# Designing a nanobody against Bacteroides caccae serine acetyltransferase

The binder covers a surface of loops on serine acetyltransferase from Bacteroides caccae, where acidic and basic side chains surround a small hydrophobic patch. It is a nanobody, a single antibody domain with three variable loops (CDR1, CDR2 and CDR3) on a framework.

Target sequence: MKLNIDIPLNVCGYGLRIRHLSGGGGILLNARKIGNYCSFNSGVLLGNKDDNSKKPILGERVSFGPSAKAFGDIVIEDDVFVAPGAIVTKSVSKSQIVGGIPAKLLKNK

Starting nanobody: DVQLQASGGGSVQAGGSLRLSCVASQNLDDFSRLGWYRQVPGSQRERVALIYKDVPTYAGSVEGRFTISRDNAKNSIYLQMNNLKPEDSAVYYCRAVGDDEYWGQGTQVTVSS

Predicted complex (target, then binder):
């Protein structure tokens, strides 16, 4: 079985959790920085928009549901939950729950 | 109500330097993100530099030439711009994000070749 995981070691804090990997989806965490205690489900993609300098920055304890994605030069702050299947293209303030395509605020924690 | 006052723009020859300043009406620790953006007529504003959790990041086109900094005692955010190029000509806006987002009024930078 091939595991499609790409996590640059120099950008990720400690306490990283990868959930439900056996569900068949790969994970690509092409971010500028990922804080401590972040959690990513199967099928999550963090990536650049247009060029390599436009990568997401994640704070602490950010959680991505299955198949959720984030692109571009954005900040996803502490304690954000990105709902399953969401595509985030704009920055998300701390302690928000966002979802949809494009992702929008669903509620504050 | 938060006010941001940007200043320090002007005209300079290519290769020159400018320092932009942005004074906030309240303590900078009230904001989670502090940044500088720029806009040329007919285009969207683009991020130039950002501070998040005291870590600066830069657009690729300015990395190594521009430096964002802050002075909490003066409630001020700075952008030091070195080795300026004609393509850096734009209106520069400071931004502070906390519970809401706030923008400065802009300051024009013009770099002549």
């Amino acid at each position: 079985m091939k595991l499609n995981i790409d996590i640059p070691l120099n950008v990720c804090g400690y306490g990283l959790r990868i959930r439900h990997l056996s569900g068949g989806g790969g994970i690509l965490l092409n971010a500028r920085k990922i804080g401590n205690y972040c959690s990513f489900n199967s099928g999550v993609l963090l990536g650049n928009k247009d060029d390599n300098s436009k990568k997401p920055i994640l704070g602490e304890r950010v959680s991505f549901g299955p198949s959720a994605k984030a692109f571009g030069d954005i900040v996803i702050e502490d304690d954000v939950f990105v709902a399953p299947g969401a595509i985030v293209t704009k920055s998300v303030s701390k302690s928000q729950i966002v979802g949809g395509i494009p992702a929008k605020l669903l509620k504050n924690k | 109500d938060v006010q941001l006052q940007a200043s320090g723009g002007g005209s300079v020859q290519a290769g020159g330097s400018l320092r932009l300043s942005c004074v906030a009406s309240q303590n900078l620790d009230d904001f989670s993100r502090l940044g500088w953006y720029r806009q040329v007529p007919g285009s969207q504003r683009e991020r130039v530099a950002l501070i998040y959790k005291d870590v600066p990041t830069y657009a690729g086109s300015v990395e190594g030439r521009f430096t964002i900094s802050r002075d909490n005692a003066k409630n001020s955010i700075y952008l030091q711009m070195n080795n300026l190029k004609p393509e850096d000509s734009a209106v520069y806006y400071c931004r502070a994000v906390g519970d809401d987002e706030y923008w400065g009024q802009g300051t024009q930078v013009t770099v002549s070749s």

Residues are numbered sequentially along each chain, not by an antibody scheme. All structures and outcomes here are computed, and none has been confirmed by experiment. Each design is made from the current lead, the best so far, and compared with it.

## The acidic patch and the loops around it

Is R33->K/K53->S better, worse or the same as the starting nanobody for binding the target?

Prediction: Much worse. In the starting design, the binder's R33 lies against target V75 and E77 and forms a salt bridge with E77, while its K53 pairs with target D78. The variant has no reliable docking position. Lysine keeps arginine's charge but lacks its flat, hydrogen-bonding guanidinium group, and serine has neither the charge nor the reach of lysine. Either change could be responsible.

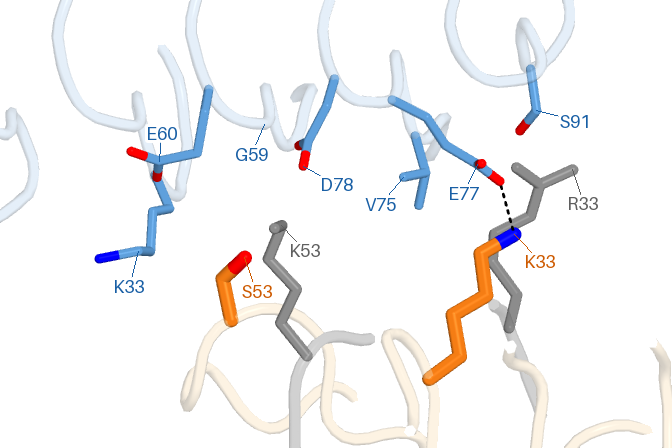
R33->K/K53->S near target V75, E77 and D78, with old side chains in gray, new ones in orange and target residues in blue. These views use one predicted model apiece and draw its polar contacts as dashes; only those that persist from model to model count as bonds in the text.

Is the S32->V/G98->D variant a stronger binder than the current lead?

Prediction: No, far weaker. The binder's S32 in CDR1 hydrogen-bonds to target E77, while G98 in CDR3 makes no lasting contact. After the substitutions, the complex cannot be modelled with confidence. Valine brings a branched hydrophobic group next to a carboxylate, and aspartate adds negative charge to a binder facing acidic residues, but this design cannot separate the two effects.

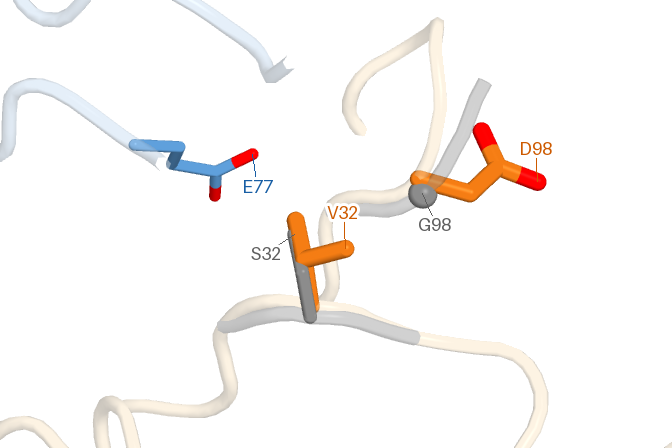
S32->V/G98->D laid onto the earlier design's pose, with target E77.

Is D100->R a gain-of-affinity substitution?

Prediction: No, affinity is about the same. Neither aspartate nor arginine at this CDR3 position touches the target consistently. Reversing a charge seems to matter little when it has no partner across the interface, and the starting nanobody remains the lead.

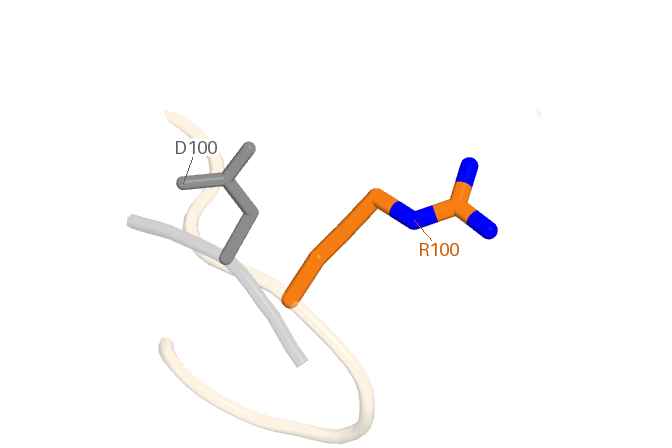
D100->R, with no target residue close enough to be drawn.

## CDR2 and its neighbours

Does R33->K/Y52->F enhance binding to the target?

Prediction: No, it reduces binding greatly. The binder's Y52 in CDR2 rests its ring on target I57, G59, V75 and E77 and hydrogen-bonds to D78. Phenylalanine keeps the ring without the hydroxyl, while lysine alters the binder's R33 salt bridge to E77. Both substitutions are conservative on paper, yet together they leave no dependable binding arrangement.

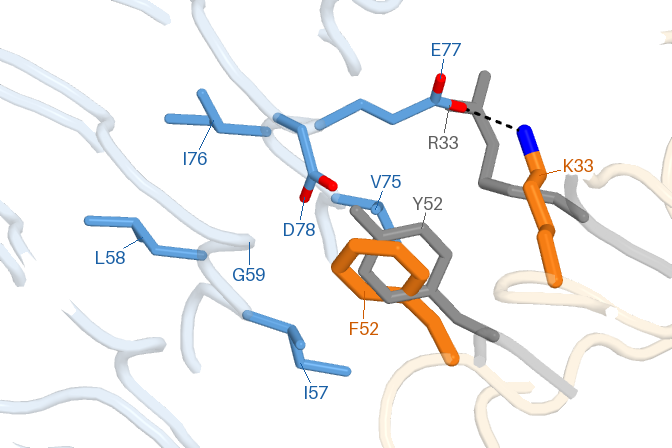
R33->K/Y52->F with target I57, G59, V75, E77 and D78.

Should I expect L50->F/Y52->N to boost binding?

Prediction: No, expect a steep decline. The binder's L50 only grazes target V75, whereas Y52 is broadly engaged, and the variant finds no convincing fit. A new ring at position 50 apparently cannot make up for the one removed at 52, and it may cause trouble of its own.

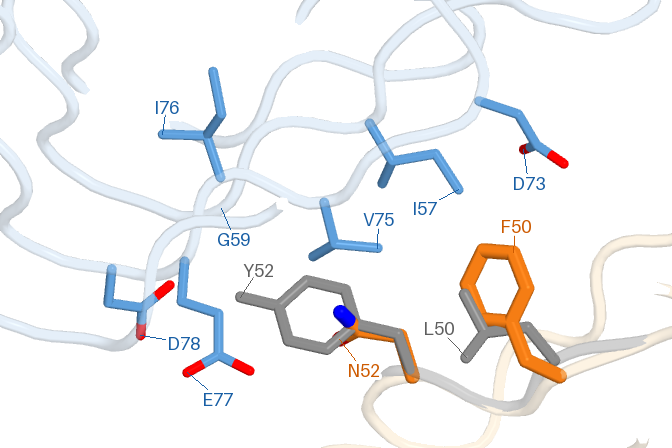
L50->F/Y52->N laid onto the earlier design's pose, near target I57, D73, V75 and D78.

Will the target be bound less tightly after S32->V?

Prediction: Yes, much less tightly. Valine alone is enough to make the binder's placement uncertain, without help from G98->D. It cannot make serine's hydrogen bond to target E77, but it is also bulkier and branched close to the backbone. Crowding or strain in CDR1 could therefore explain the result without the bond itself being important.

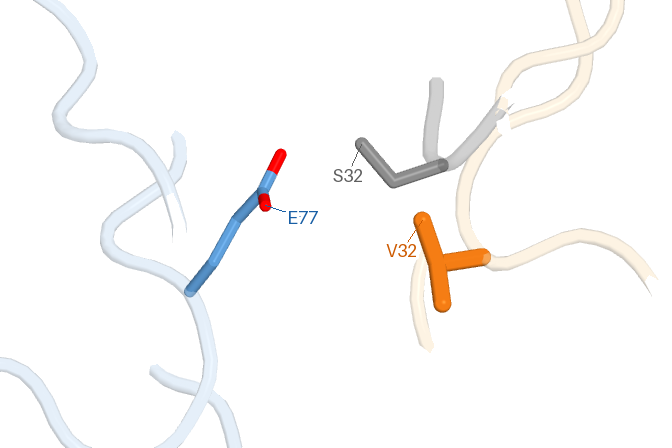
S32->V beside target E77.

How does Y52->Q/T57->D compare with the current lead for binding?

Prediction: Much worse. The binder's T57 in CDR2 sits against target R32 and I57, and no trustworthy complex emerges once both it and Y52 are replaced. Glutamine is polar but has no aromatic face to offer. Aspartate might pair with target R32, but it also brings negative charge near target D73. The blame cannot be divided between them.

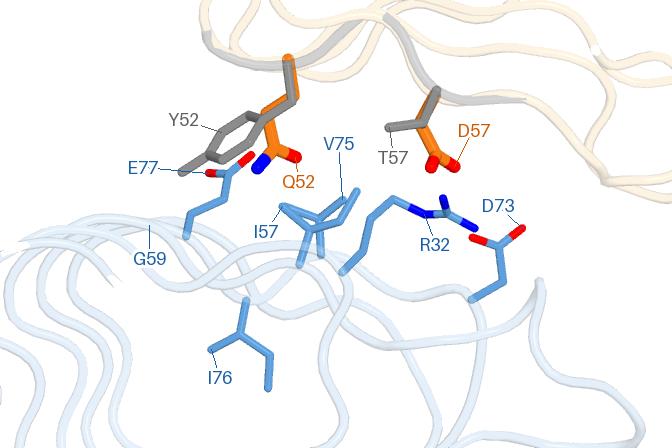
Y52->Q/T57->D laid onto the earlier design's pose, near target R32, I57, D73 and V75.

Is the Y52->N variant a stronger binder than the current lead?

Prediction: No, far weaker. Even with the binder's L50 intact, asparagine leaves the docking unresolved. It can form hydrogen bonds, but it is probably too short to cover target I57, G59 and V75 and still reach D78 as tyrosine does.

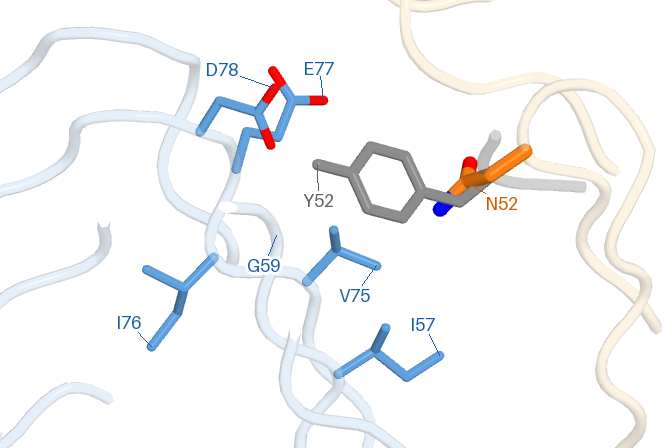
Y52->N laid onto the earlier design's pose, with target I57, G59, V75 and D78.

Does K53->Y bring a gain in affinity?

Prediction: No, it reduces affinity sharply. Tyrosine cannot reproduce the salt bridge between the binder's K53 and target D78, and the variant has no well-defined position on the target. With target E60 and E77 also nearby, a flexible, positive side chain seems to suit this spot better than a bulky neutral ring.

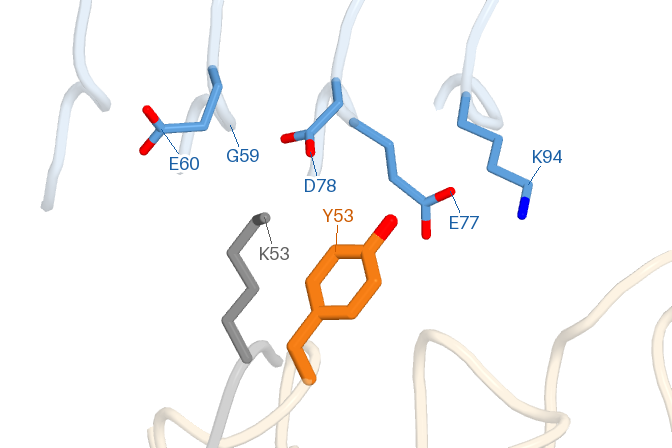
K53->Y laid onto the earlier design's pose, near target E60, E77 and D78.

Does the Y52->V variant enhance binding?

Prediction: No, binding is greatly reduced. Valine is hydrophobic like target I57 and V75, but it offers much less surface than tyrosine and no hydrogen bond to D78. The modelled complex becomes unreliable, suggesting that hydrophobic character alone is not enough here.

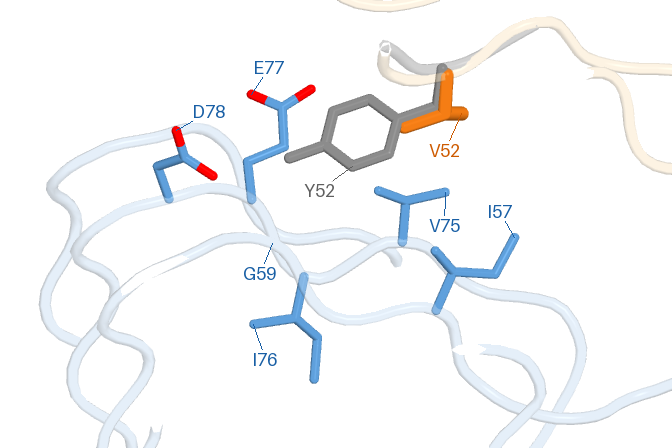
Y52->V laid onto the earlier design's pose, with target I57, G59, V75 and D78.

Should I expect a boost from R33->F/G98->S?

Prediction: No, expect a large drop. Phenylalanine could in principle lie against target V75, but it cannot replace the salt bridge from the binder's R33 to target E77. The variant does not dock convincingly. The lost charge is a plausible cause, although replacing the binder's G98, which has no stable contact, could also reshape CDR3.

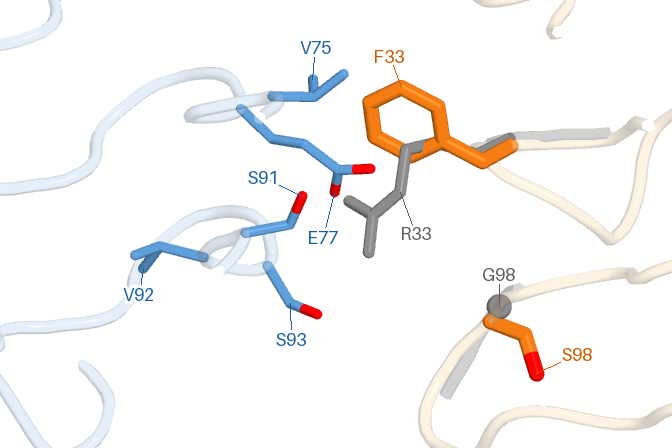
R33->F/G98->S laid onto the earlier design's pose, near target V75, E77 and S91.

Will the target be held less tightly after Y52->W?

Prediction: Yes, far less tightly. Tryptophan is aromatic and can donate a hydrogen bond, yet it gives no credible binding geometry. Its wider ring may fit poorly over target G59 and V75, and its donor is placed differently from the tyrosine hydroxyl that reaches D78.

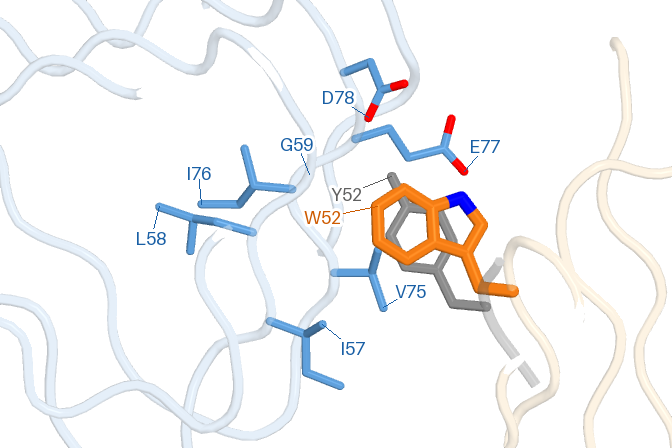
Y52->W with target I57, G59, V75, E77 and D78.

## Binder positions 32 and 52

Is S32->G better, worse or the same as the current lead for binding?

Prediction: Better. Glycine gives up the hydrogen bond to target E77 and only brushes that residue, but contacts appear elsewhere. The binder's R33 reaches target S91, its V55 meets target I57, and its Y52 adds a hydrogen bond to the backbone of target D78. Given the result with valine, small size or backbone freedom seems to count for more than the serine's bond. S32->G is carried forward as the current lead.

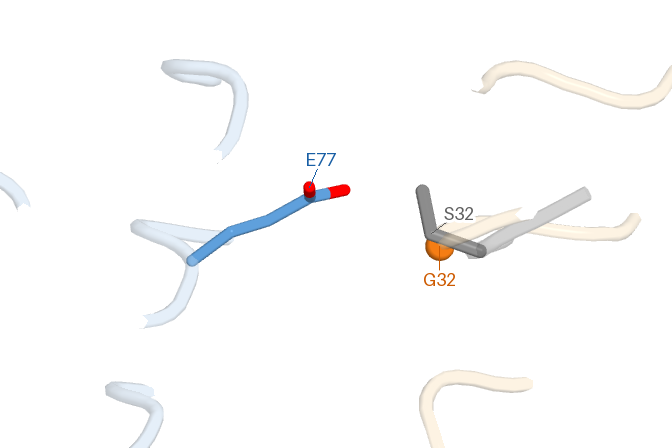
S32->G beside target E77.

Is G32->T/Y52->F a stronger binder than the current lead?

Prediction: No, much weaker. Threonine puts a branched side chain, shaped like valine, where the binder's glycine skims target E77. Phenylalanine removes the hydroxyl that now bonds to both the side chain and the backbone of target D78. The binder's position becomes uncertain, and either substitution might account for that.

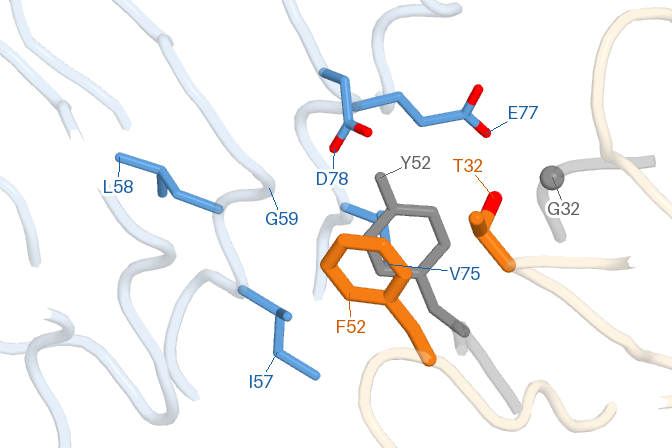
G32->T/Y52->F with target I57, G59, V75, E77 and D78.

Is Y52->F on its own a gain-of-affinity substitution?

Prediction: No, it reduces affinity by a wide margin. This variant still docks, with the ring against target I57, G59, V75 and E77, which makes the comparison especially informative. Both hydrogen bonds to target D78 disappear, and the binder's R33 loses touch with target S91. The two side chains differ only by a hydroxyl, so that group appears to be a key anchor.

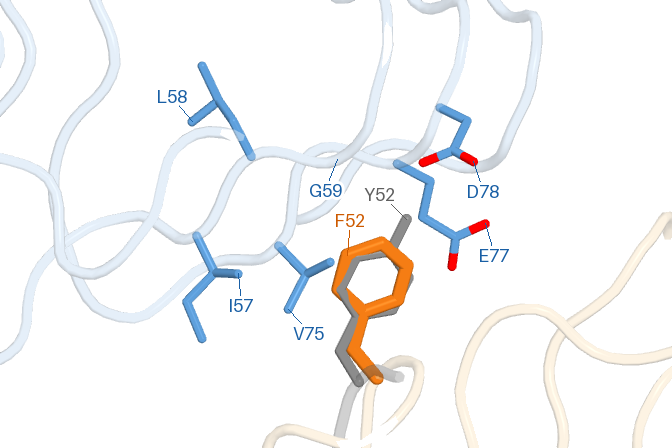
Y52->F with target I57, G59, V75, E77 and D78.

## The centre and flanks of the site

Does P56->A/V97->K enhance binding to the target?

Prediction: Yes, it enhances binding. In CDR3, the binder's V97 hardly reaches target S93, whereas the longer lysine hydrogen-bonds to it. In CDR2, alanine keeps the backbone hydrogen bond that proline makes to target R32. Around it, the binder's L50, V55 and T57 gain packing against target V75, K33 and D73, respectively, while its Y52 loses contact with target I57.

Removing proline may let CDR2 settle differently, and lysine supplies a polar contact, but neither is tested alone. Both join S32->G in the current lead.

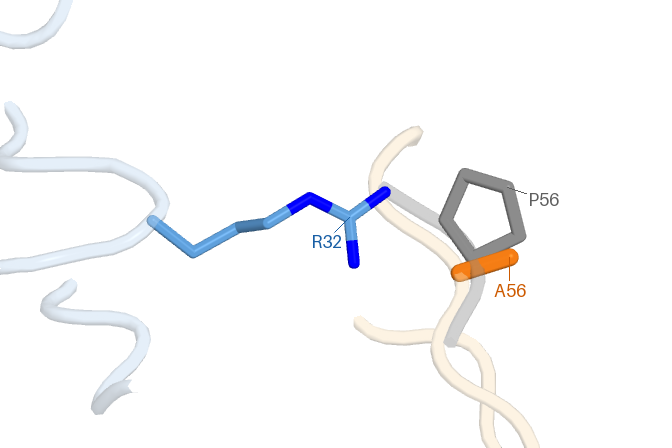
The P56->A substitution with target R32.

Should I expect R33->G/K97->D to boost binding?

Prediction: No, expect a severe decline. In the current lead, the binder's R33 lies against target V75, E77 and S91, forms a salt bridge with E77 and hydrogen-bonds to S93, as K97 also does. Glycine removes the arginine side chain entirely, and aspartate is short and negative where lysine is long and positive. No reliable complex remains, probably because this whole network is disturbed.

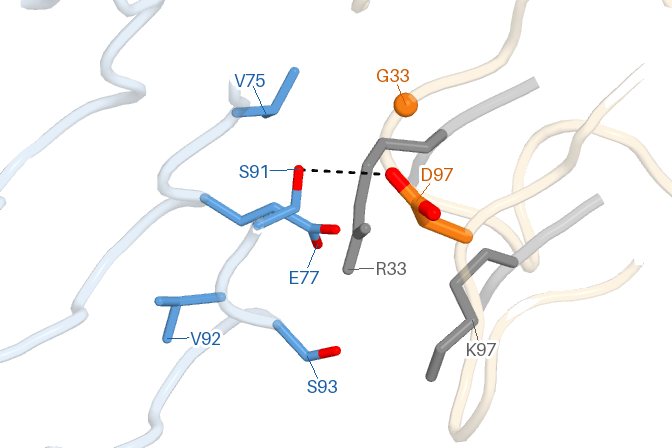
R33->G/K97->D near target V75, E77, S91 and S93.

Will the target be bound less tightly after T57->M?

Prediction: Yes, much less tightly. The binder's T57 now nestles against target D73 and hydrogen-bonds to it. Methionine is longer and has no hydroxyl, and the variant cannot be placed with confidence. A compact polar residue seems the better match for this carboxylate.

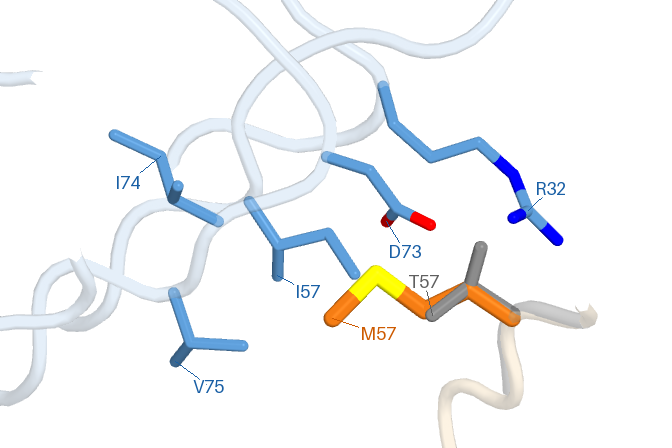
T57->M laid onto the earlier design's pose, near target R32, I57 and D73.

Does R33->I/Y52->W bind better, worse or the same as the current lead?

Prediction: Far worse. Isoleucine cannot make the binder's R33 salt bridge to target E77 or its hydrogen bond to S93, and tryptophan lacks the hydroxyl that bonds to target D78. The docking is again unreliable. Tryptophan is already damaging by itself in the starting nanobody, so the cost of isoleucine remains unknown.

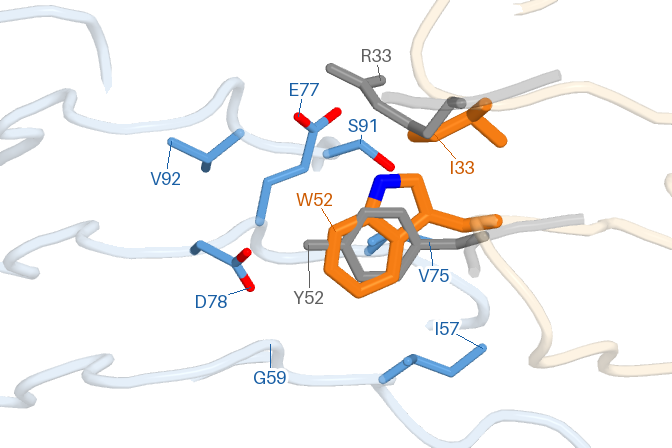
R33->I/Y52->W with target G59, V75, E77, D78 and S91.

## The whole interface

The best design overall carries S32->G/P56->A/V97->K. It is predicted to bind far better than the starting nanobody, with moderate confidence in the modelled interface.

Final nanobody: DVQLQASGGGSVQAGGSLRLSCVASQNLDDFGRLGWYRQVPGSQRERVALIYKDVATYAGSVEGRFTISRDNAKNSIYLQMNNLKPEDSAVYYCRAKGDDEYWGQGTQVTVSS

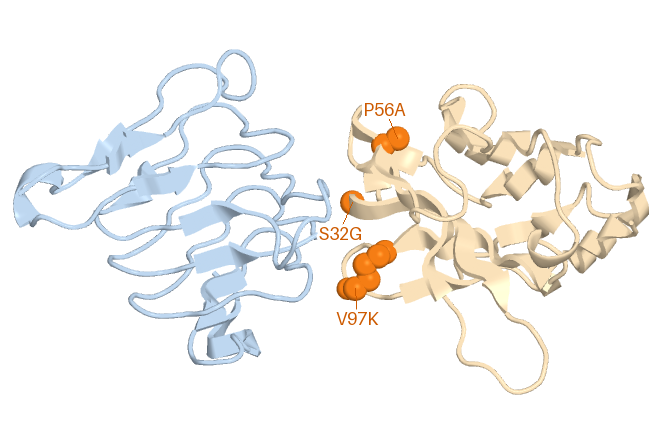
The final complex, with the target in pale blue, the binder in pale orange and side chains that differ from the start as orange spheres.

The predictions favor tyrosine at binder position 52, with its ring over target G59, V75 and E77 and its hydroxyl bonded to D78. Beside it they favor positive side chains facing the acidic residues: binder K53 for target D78, and binder R33 for target E77. The case for R33 rests largely on its contacts, since it is never replaced alone. Binder position 57 appears to need a small polar residue such as threonine against target D73.

Glycine is preferred at binder position 32, and alanine at 56 with lysine at 97 is favored as a pair. The binder's L50 and V55 add hydrophobic packing. Its framework residues R47 and E63 form salt bridges with target D73 and K54, respectively, though neither is tested.

The predictions argue against replacing the binder's Y52, even with another aromatic residue, and against a branched side chain at 32, a neutral ring at 53 or a long hydrophobic residue at 57. Reversing the charge at binder position 100, away from the target, offers no expected benefit.